Mutating a nanobody against an ADP-ribosyl hydrolase

The target is a Halothiobacillaceae protein, possibly a single domain, annotated as an ADP-ribosyl-(dinitrogen reductase) hydrolase. Its site spans two helical stretches, the loops following them, and nearby strands.

Target sequence: MELLISQRIKEKLLAKTPPVHEDEIAQCFANRSGKFLIDLRAEHQTDPATRWFIAETNAGRQLKVIFVPTEDGIRIKSAYDPEPAAVRLYYDKAFN

Starting nanobody: QVQLVESGGGLVQAGGSLRLSCGASGTIFSSLVMGWYRQASGKQRELVASIGINGNTNYADSVKGRFTISRDNAKNTVYLQMNSLKPEDTAVYYCKATELKKSRLSSYWGQGTQVTVSS

Modelled complex:
Amino acid sequence: MELLISQRIKEKLLAKTPPVHEDEIAQCFANRSGKFLIDLRAEHQTDPATRWFIAETNAGRQLKVIFVPTEDGIRIKSAYDPEPAAVRLYYDKAFN
Amino acid sequence: QVQLVESGGGLVQAGGSLRLSCGASGTIFSSLVMGWYRQASGKQRELVASIGINGNTNYADSVKGRFTISRDNAKNTVYLQMNSLKPEDTAVYYCKATELKKSRLSSYWGQGTQVTVSS
Repeated sequence: MELLISQRIKEKLLAKTPPVHEDEIAQCFANRSGKFLIDLRAEHQTDPATRWFIAETNAGRQLKVIFVPTEDGIRIKSAYDPEPAAVRLYYDKAFN
Repeated sequence: QVQLVESGGGLVQAGGSLRLSCGASGTIFSSLVMGWYRQASGKQRELVASIGINGNTNYADSVKGRFTISRDNAKNTVYLQMNSLKPEDTAVYYCKATELKKSRLSSYWGQGTQVTVSS
């Protein structure tokens, strides 16, 4: 599995508070416990469809990771500490 | 807190079968999402199978049709039946429990059990 992160996205991730590092994203994929969900928000409608999930880093930081699967790898769109409502939604939908 | 103990690993010939067990304690088992993960030497850990609180399952594509996850809430145990084993299935297998607690997905890991599939 290859993570594809553009320079623009790297800058966006480092601007988060606290910053999100590329290794934290890789850890979230390795630690994923639920399914990938389709991102249904209108501004994120893509082809192929944007996916998201919530998982922990090895240090226990919980991240929402947003990505697009492609032939060459997984294109990261964003990652950030999720709001409580998103965590509840993921719990309700991703383990069914 | 939550404690997970795996068993059932070992050495098996290709084409053979193994059944892994994971006993859980320290919380209400029926409220846990249970999963099996594996990590081959030099590789990232990957999800193999998961089972939700309502019994719904999810499998990695590489194991569909060969592996079956199940749970027995009366015994506080999750199982992974592994059939038609291949050398590529060789890994340390970890049990993981996940619960929603105070708006967080809290996870607990077992210590792992080695599965080795010889050709």

Every structure and binding effect here is computed, not measured. Numbering is sequential along each chain, not an antibody scheme. Each step mutates the parent, the best design so far. Mutated residues are always the nanobody's, and the partners they touch are the target's.

The first step changes two CDR3 residues: Ser103, which rests on target Pro84, to Gly, and Leu105 to Pro. Leu105 lies against Ile54, Val87, Tyr90 and Tyr91, and its backbone hydrogen-bonds to Gln62. The pair is predicted to be neutral, so the parent stays. Pro105 touches only Gln62 and Val87, and binder Arg104 loses its salt bridge, but new hydrogen bonds to target Ser33 and Phe95 may compensate.

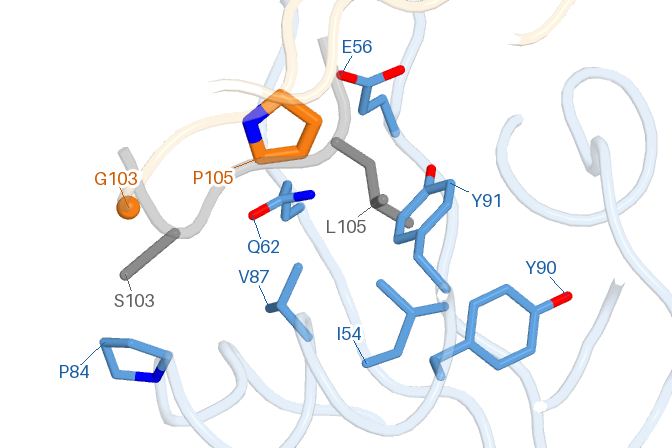
Leu105 to Pro and Ser103 to Gly near target Gln62, Pro84 and Val87, with old side chains gray, new ones orange and target residues blue. Dashes in these pictures mark polar contacts in a single prediction; the description keeps to bonds found in a majority of the models.

In CDR2, Asn54, hydrogen-bonded to target Asn96, goes to Arg. The prediction is essentially unchanged, and the mutation is not kept. Arginine only grazes Asn96, suggesting that the original bond is dispensable.

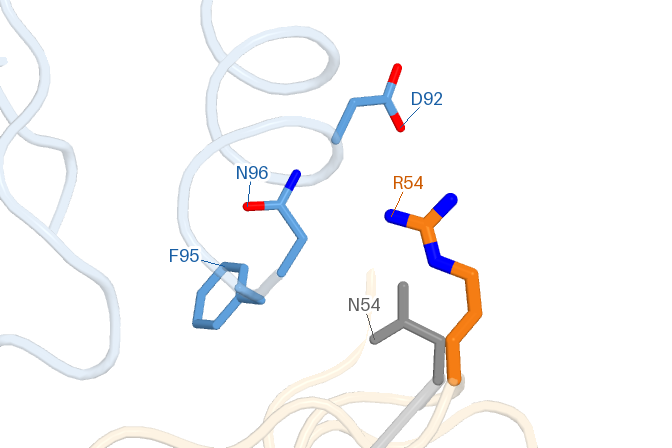
Asn54 to Arg beside target Asn96 and Asp92.

Next come Ser50 to Thr, Lys96 to Arg and Ser107 to Tyr. The serines brush target Ser33 and Glu56 respectively, while CDR3's Lys96 hydrogen-bonds to the Asn31 backbone. The set is computed to be unfavorable. The nanobody cannot be placed reliably; added bulk may be responsible, but no one mutation can be blamed.

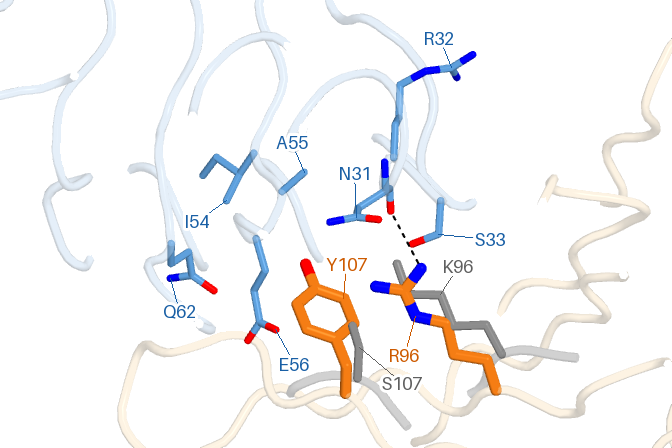
Lys96 to Arg and Ser107 to Tyr near target Asn31, Ser33 and Glu56.

Leu105 to Pro is now tried alone, replacing the leucine in the hydrophobic patch around target Val87 and Tyr91. This is a predicted loss, with no dependable binding geometry. Proline is shorter and lacks a backbone NH, costs that this parent apparently cannot offset.

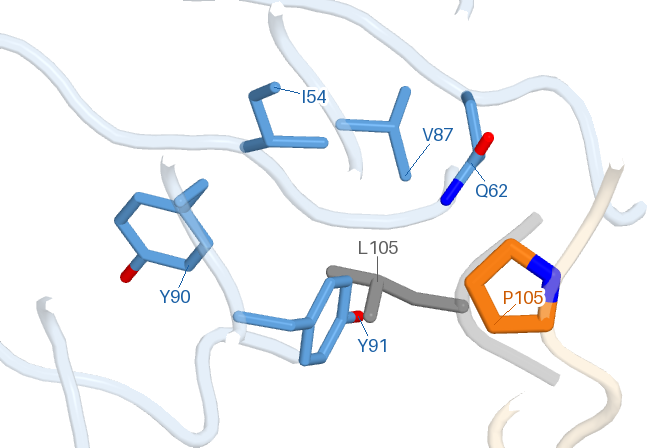
Leu105 to Pro among target Ile54, Val87, Tyr90 and Tyr91.

Ser103 to Arg, beside target Pro84, is paired with Ser107 to Tyr, at the edge of Glu56. The combination is predicted to be deleterious. The arrangement becomes uncertain, perhaps because both positions have little room.

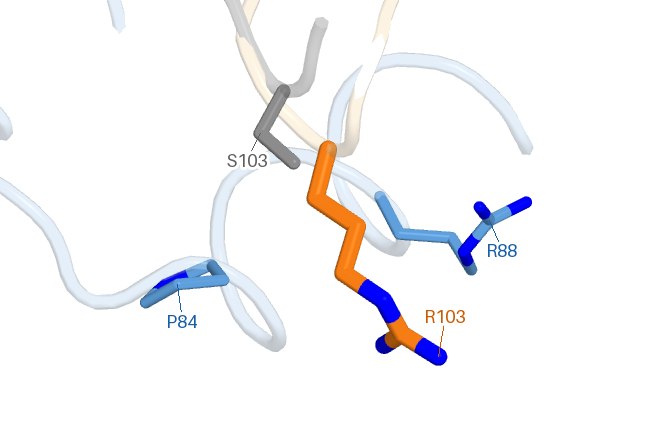
Ser103 to Arg near target Pro84 and Arg88.

Leu105 to Tyr puts a ring where leucine meets target Ile54, Val87, Tyr90 and Tyr91. A loss is predicted. No trustworthy complex emerges, and tyrosine may simply be too large for the patch.

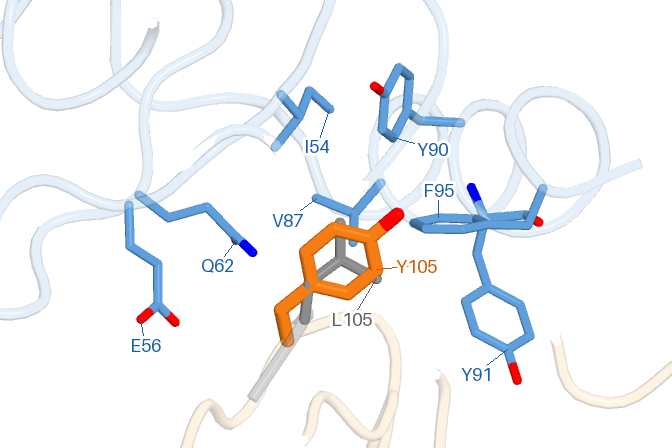
Leu105 to Tyr among target Ile54, Val87, Tyr90 and Tyr91.

Asn56, lying against target Asn96, goes to Tyr, and Arg104 to Leu. The arginine salt-bridges Glu56, hydrogen-bonds to the Gly60 backbone and leans on Gln62. Together they are computed to be unfavorable. The placement is unreliable; leucine cannot make those polar bonds, though the tyrosine may also contribute.

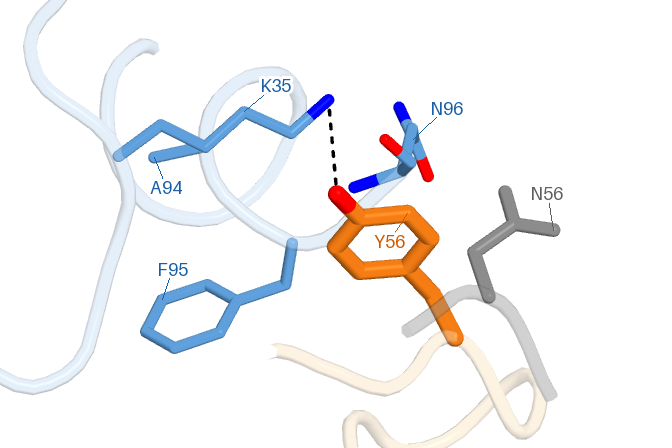
Asn56 to Tyr near target Phe95 and Asn96.

Arg104 to Lys keeps a positive charge at the position contacting target Glu56, Gly60 and Gln62. It is predicted to be deleterious and leaves the geometry unresolved. Charge alone seems insufficient here, probably because arginine's branched tip can bond several partners at once.

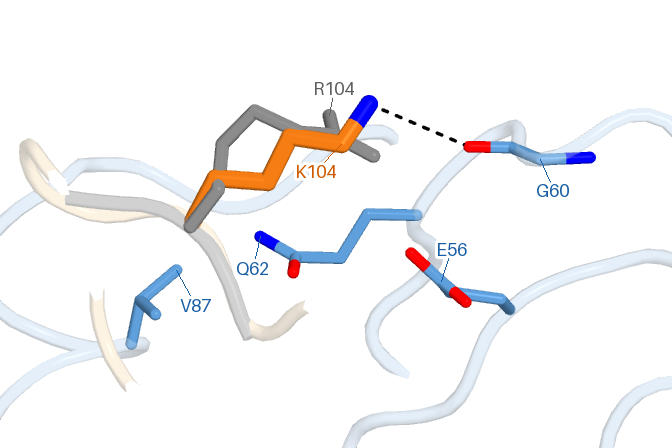
Arg104 to Lys near target Glu56, Gly60 and Gln62.

The next step combines Asn54 to Arg, Asn56 to Gly and Lys102 to Gly. Both asparagines touch target Asn96, while CDR3's Lys102 has no consistent partner. The result is a predicted gain and becomes the parent. Gly56 forms a backbone-to-backbone hydrogen bond with Asn96, Arg54 skims Asp92 and Asn96, and Gly102 skims Arg88. Binder Tyr37 and Lys96 add bonds to target Ser33, and binder Ser31 one to Tyr91. The glycines may let the loops settle closer, though neither is tested alone.

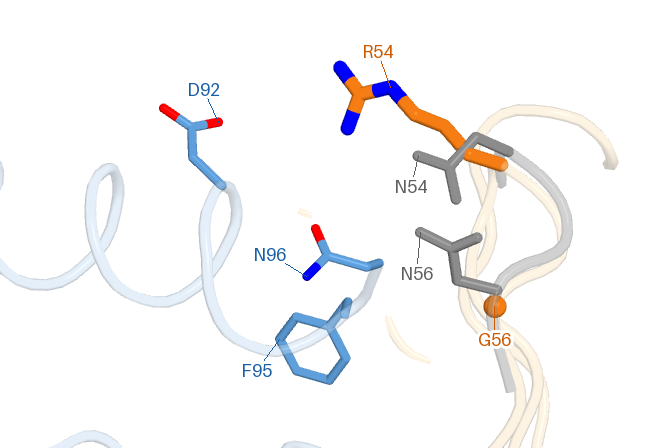
Asn54 to Arg and Asn56 to Gly near target Asp92, Phe95 and Asn96.

Lys96 to Thr, Arg104 to Thr and Ser106 to Tyr follow. Lys96 bonds to target Asn31 and Ser33, Arg104 to Glu56 and Gly60, and Ser106 brushes Glu56. The predicted loss is large. No credible placement remains, plausibly because two long polar anchors are shortened at once.

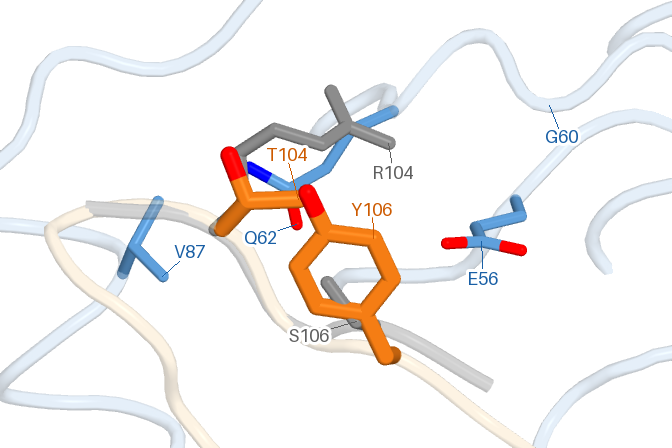
Arg104 to Thr and Ser106 to Tyr near target Glu56 and Gly60.

Ile28 to Thr, at a CDR1 position without a regular partner, accompanies Leu105 to Pro. The leucine's hydrophobic contacts now include target Phe95. This pair is predicted to be beneficial and is carried forward. Pro105 sits against Gln62, Val87 and Tyr91, while Thr28 stays off the target. Binder Gln44 and Ser50 gain bonds to the backbones of target Ala26 and Ser33, while binder Ser31, Gly56 and Thr98 each lose one. The contacts do not explain why proline fares differently here; its effect appears to depend on the surrounding sequence.

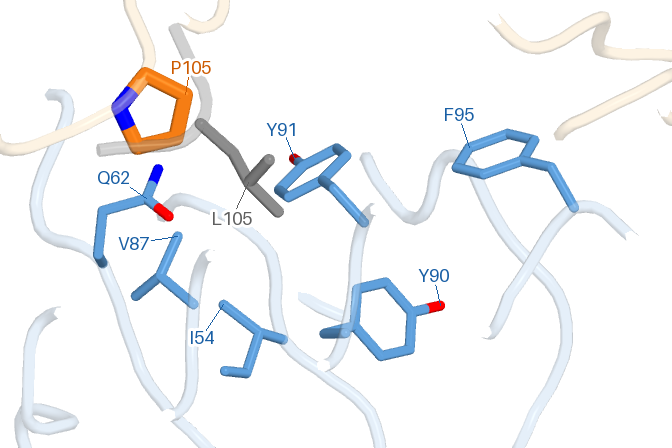
Leu105 to Pro among target Gln62, Val87, Tyr91 and Phe95.

Now Ile51 goes to Ala, Asn58 to Phe and Lys96 to Asn. In CDR2, Ile51 grazes target Phe95, and Asn58 lies along Lys35 and bonds to the Ala94 backbone. Lys96 bonds to Asn31 and Ser33 and here salt-bridges Glu56. The trio is computed to be strongly unfavorable. Its geometry is undetermined, and the loss of polar links at two positions is a likely cause.

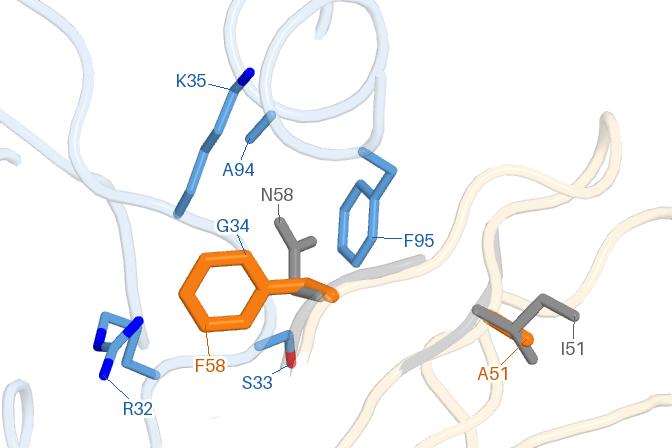
Asn58 to Phe and Ile51 to Ala, overlaid on the parent's pose, near target Lys35, Ala94 and Phe95.

Another step makes Ile51 to Thr, Gly56 to Pro and Lys96 to Asp. The first two residues lightly touch target Phe95, Gly56 also brushes Asn96, and Lys96 holds Asn31, Ser33 and Glu56. A large loss is predicted, with no convincing complex. Aspartate could repel Glu56 and proline could distort CDR2, but their effects cannot be separated.

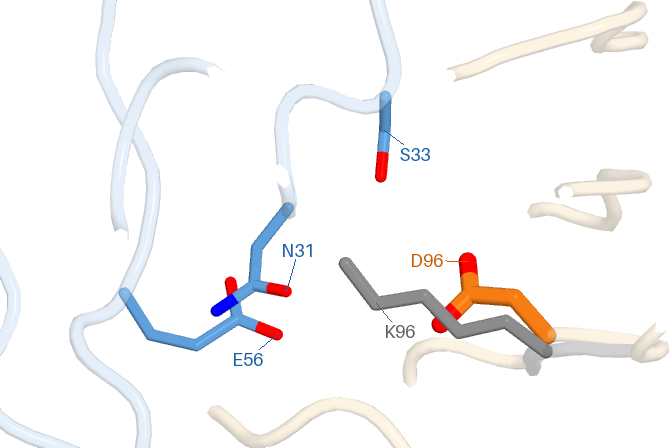
Lys96 to Asp, overlaid on the parent's pose, near target Asn31, Ser33 and Glu56.

Ser103, now only skimming target Pro84, goes to Gly alone. This is computed to be favorable and gives a new parent. Gly103 lightly touches Pro84, Val87 and Arg88. No new bond appears, so the benefit may come from an easier turn beside the helix.

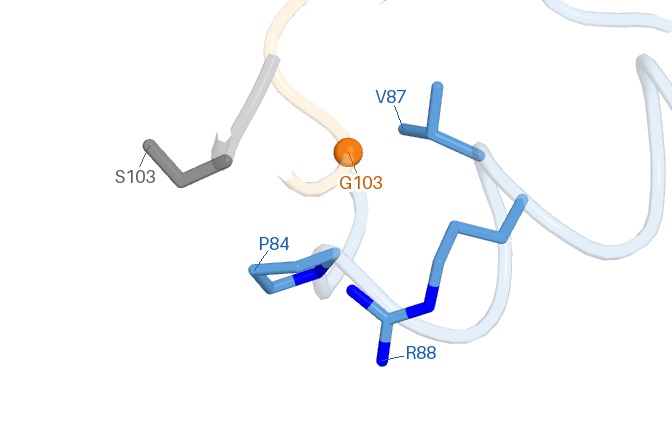
Ser103 to Gly beside target Pro84, Val87 and Arg88.

Arg54, which in this parent salt-bridges target Asp92, goes to Glu, and Gly102, grazing Pro84 and Arg88, goes to Phe. The pair is predicted to be strongly deleterious. Neither new residue keeps a lasting contact. Glutamate is probably repelled by Asp92, and phenylalanine may restrict the turn.

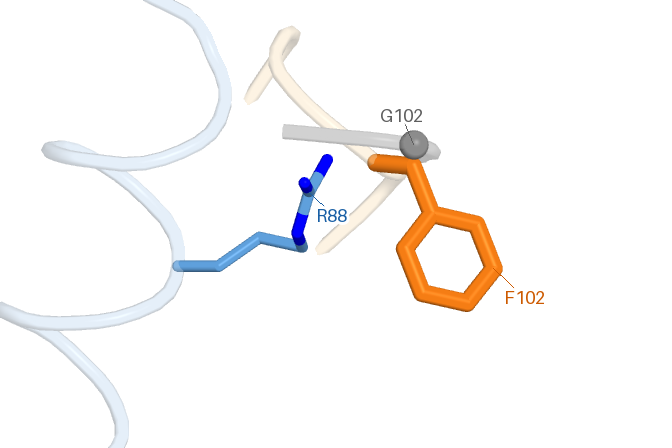
Gly102 to Phe near target Arg88.

Thr98 to Ile and Pro105 to Ile alter two CDR3 residues resting on target Tyr91, the proline also touching Gln62 and Val87. The outcome is a large predicted loss. The nanobody shifts: both isoleucines reach Phe95, Ile105 bonds to Gln62 through its backbone, and binder Arg104 regains its Glu56 salt bridge. However, framework Tyr37 loses its hold on target Asn31 and Arg32, which may outweigh these additions.

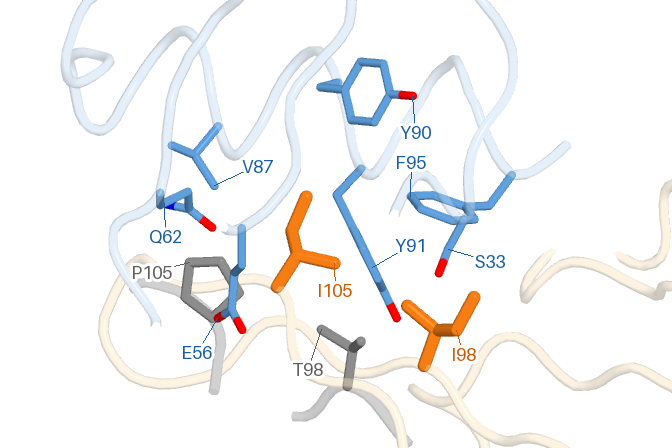
Pro105 to Ile and Thr98 to Ile near target Val87, Tyr91 and Phe95.

Gly103 to Val, Ser106 to Asn and Ser107 to Thr come together. Gly103 skims the helix at target Pro84, Ser106 has no stable partner, and Ser107 hydrogen-bonds to Glu56. They are computed to be unfavorable. Thr107 keeps that bond, but Val103 grazes only Pro84, and binder Pro105 leaves Tyr91, hinting that the added bulk displaces the loop.

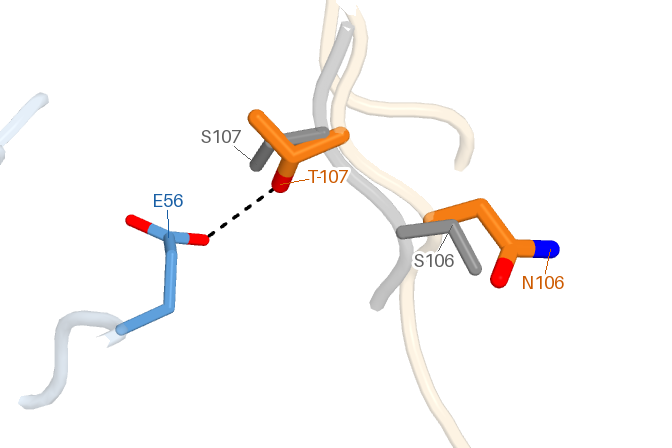
Ser107 to Thr and Ser106 to Asn near target Glu56.

Thr98, against target Tyr91, goes to Leu. This is predicted to be deleterious. Leucine still meets Tyr91, but binder Pro105 loses both Val87 and Tyr91, so the larger side chain probably pushes the loop off the helix.

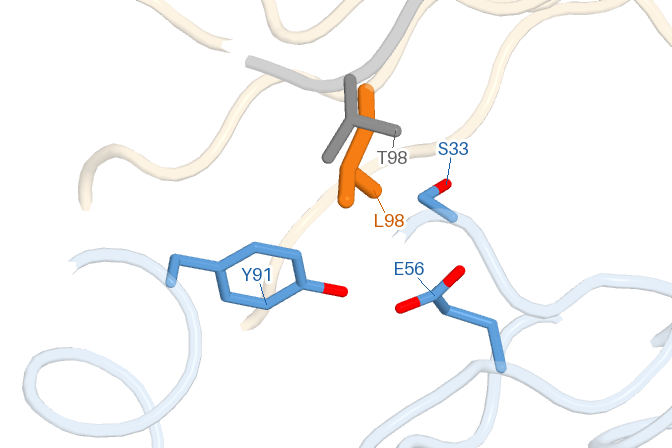
Thr98 to Leu near target Tyr91.

The best design carries Ile28 to Thr, Asn54 to Arg, Asn56 to Gly, Lys102 to Gly, Ser103 to Gly and Leu105 to Pro. It is a large predicted gain over the start, though its modelled interface is only moderately certain.

Final nanobody: QVQLVESGGGLVQAGGSLRLSCGASGTTFSSLVMGWYRQASGKQRELVASIGIRGGTNYADSVKGRFTISRDNAKNTVYLQMNSLKPEDTAVYYCKATELKGGRPSSYWGQGTQVTVSS

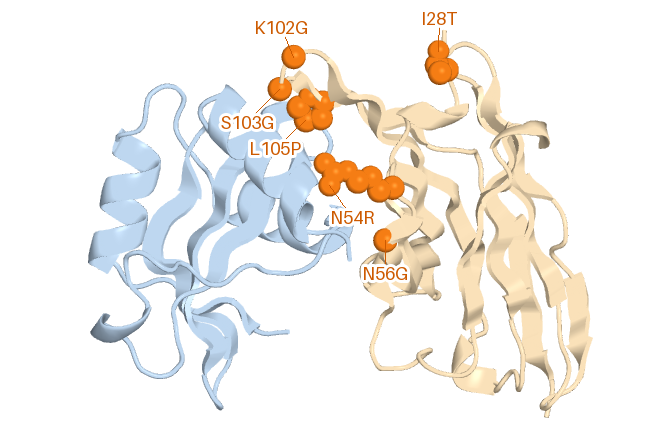
The whole final complex, with the target pale blue, the nanobody pale orange and side chains that differ from the start as orange spheres.

The predictions favor a binder that holds two regions. Along target Ala26 to Lys35, that means hydrogen-bonding side chains: framework Tyr37, Gln44 and Arg45, together with Ser50, Asn58 and Lys96. Every design replacing Lys96 fares worse, although always with other mutations present.

On the helix bearing Val87 and Tyr91, the predictions favor a compact fit from binder Thr98, Leu100 and Pro105, with Val33 covering nearby target Phe95. Proline at 105 suits only some backgrounds. Glycine is favored at 103, and comes with gains at 56 and 102. At the edges, binder Arg54 pairs with Asp92 and Ser107 bonds to Glu56. Arg104 is best retained, since even lysine is a predicted loss in the starting design, although it is not among the final contacts.

The predictions argue against larger residues at 98 and 103, tyrosine at 105 and, less certainly, acidic side chains facing target Glu56 or Asp92.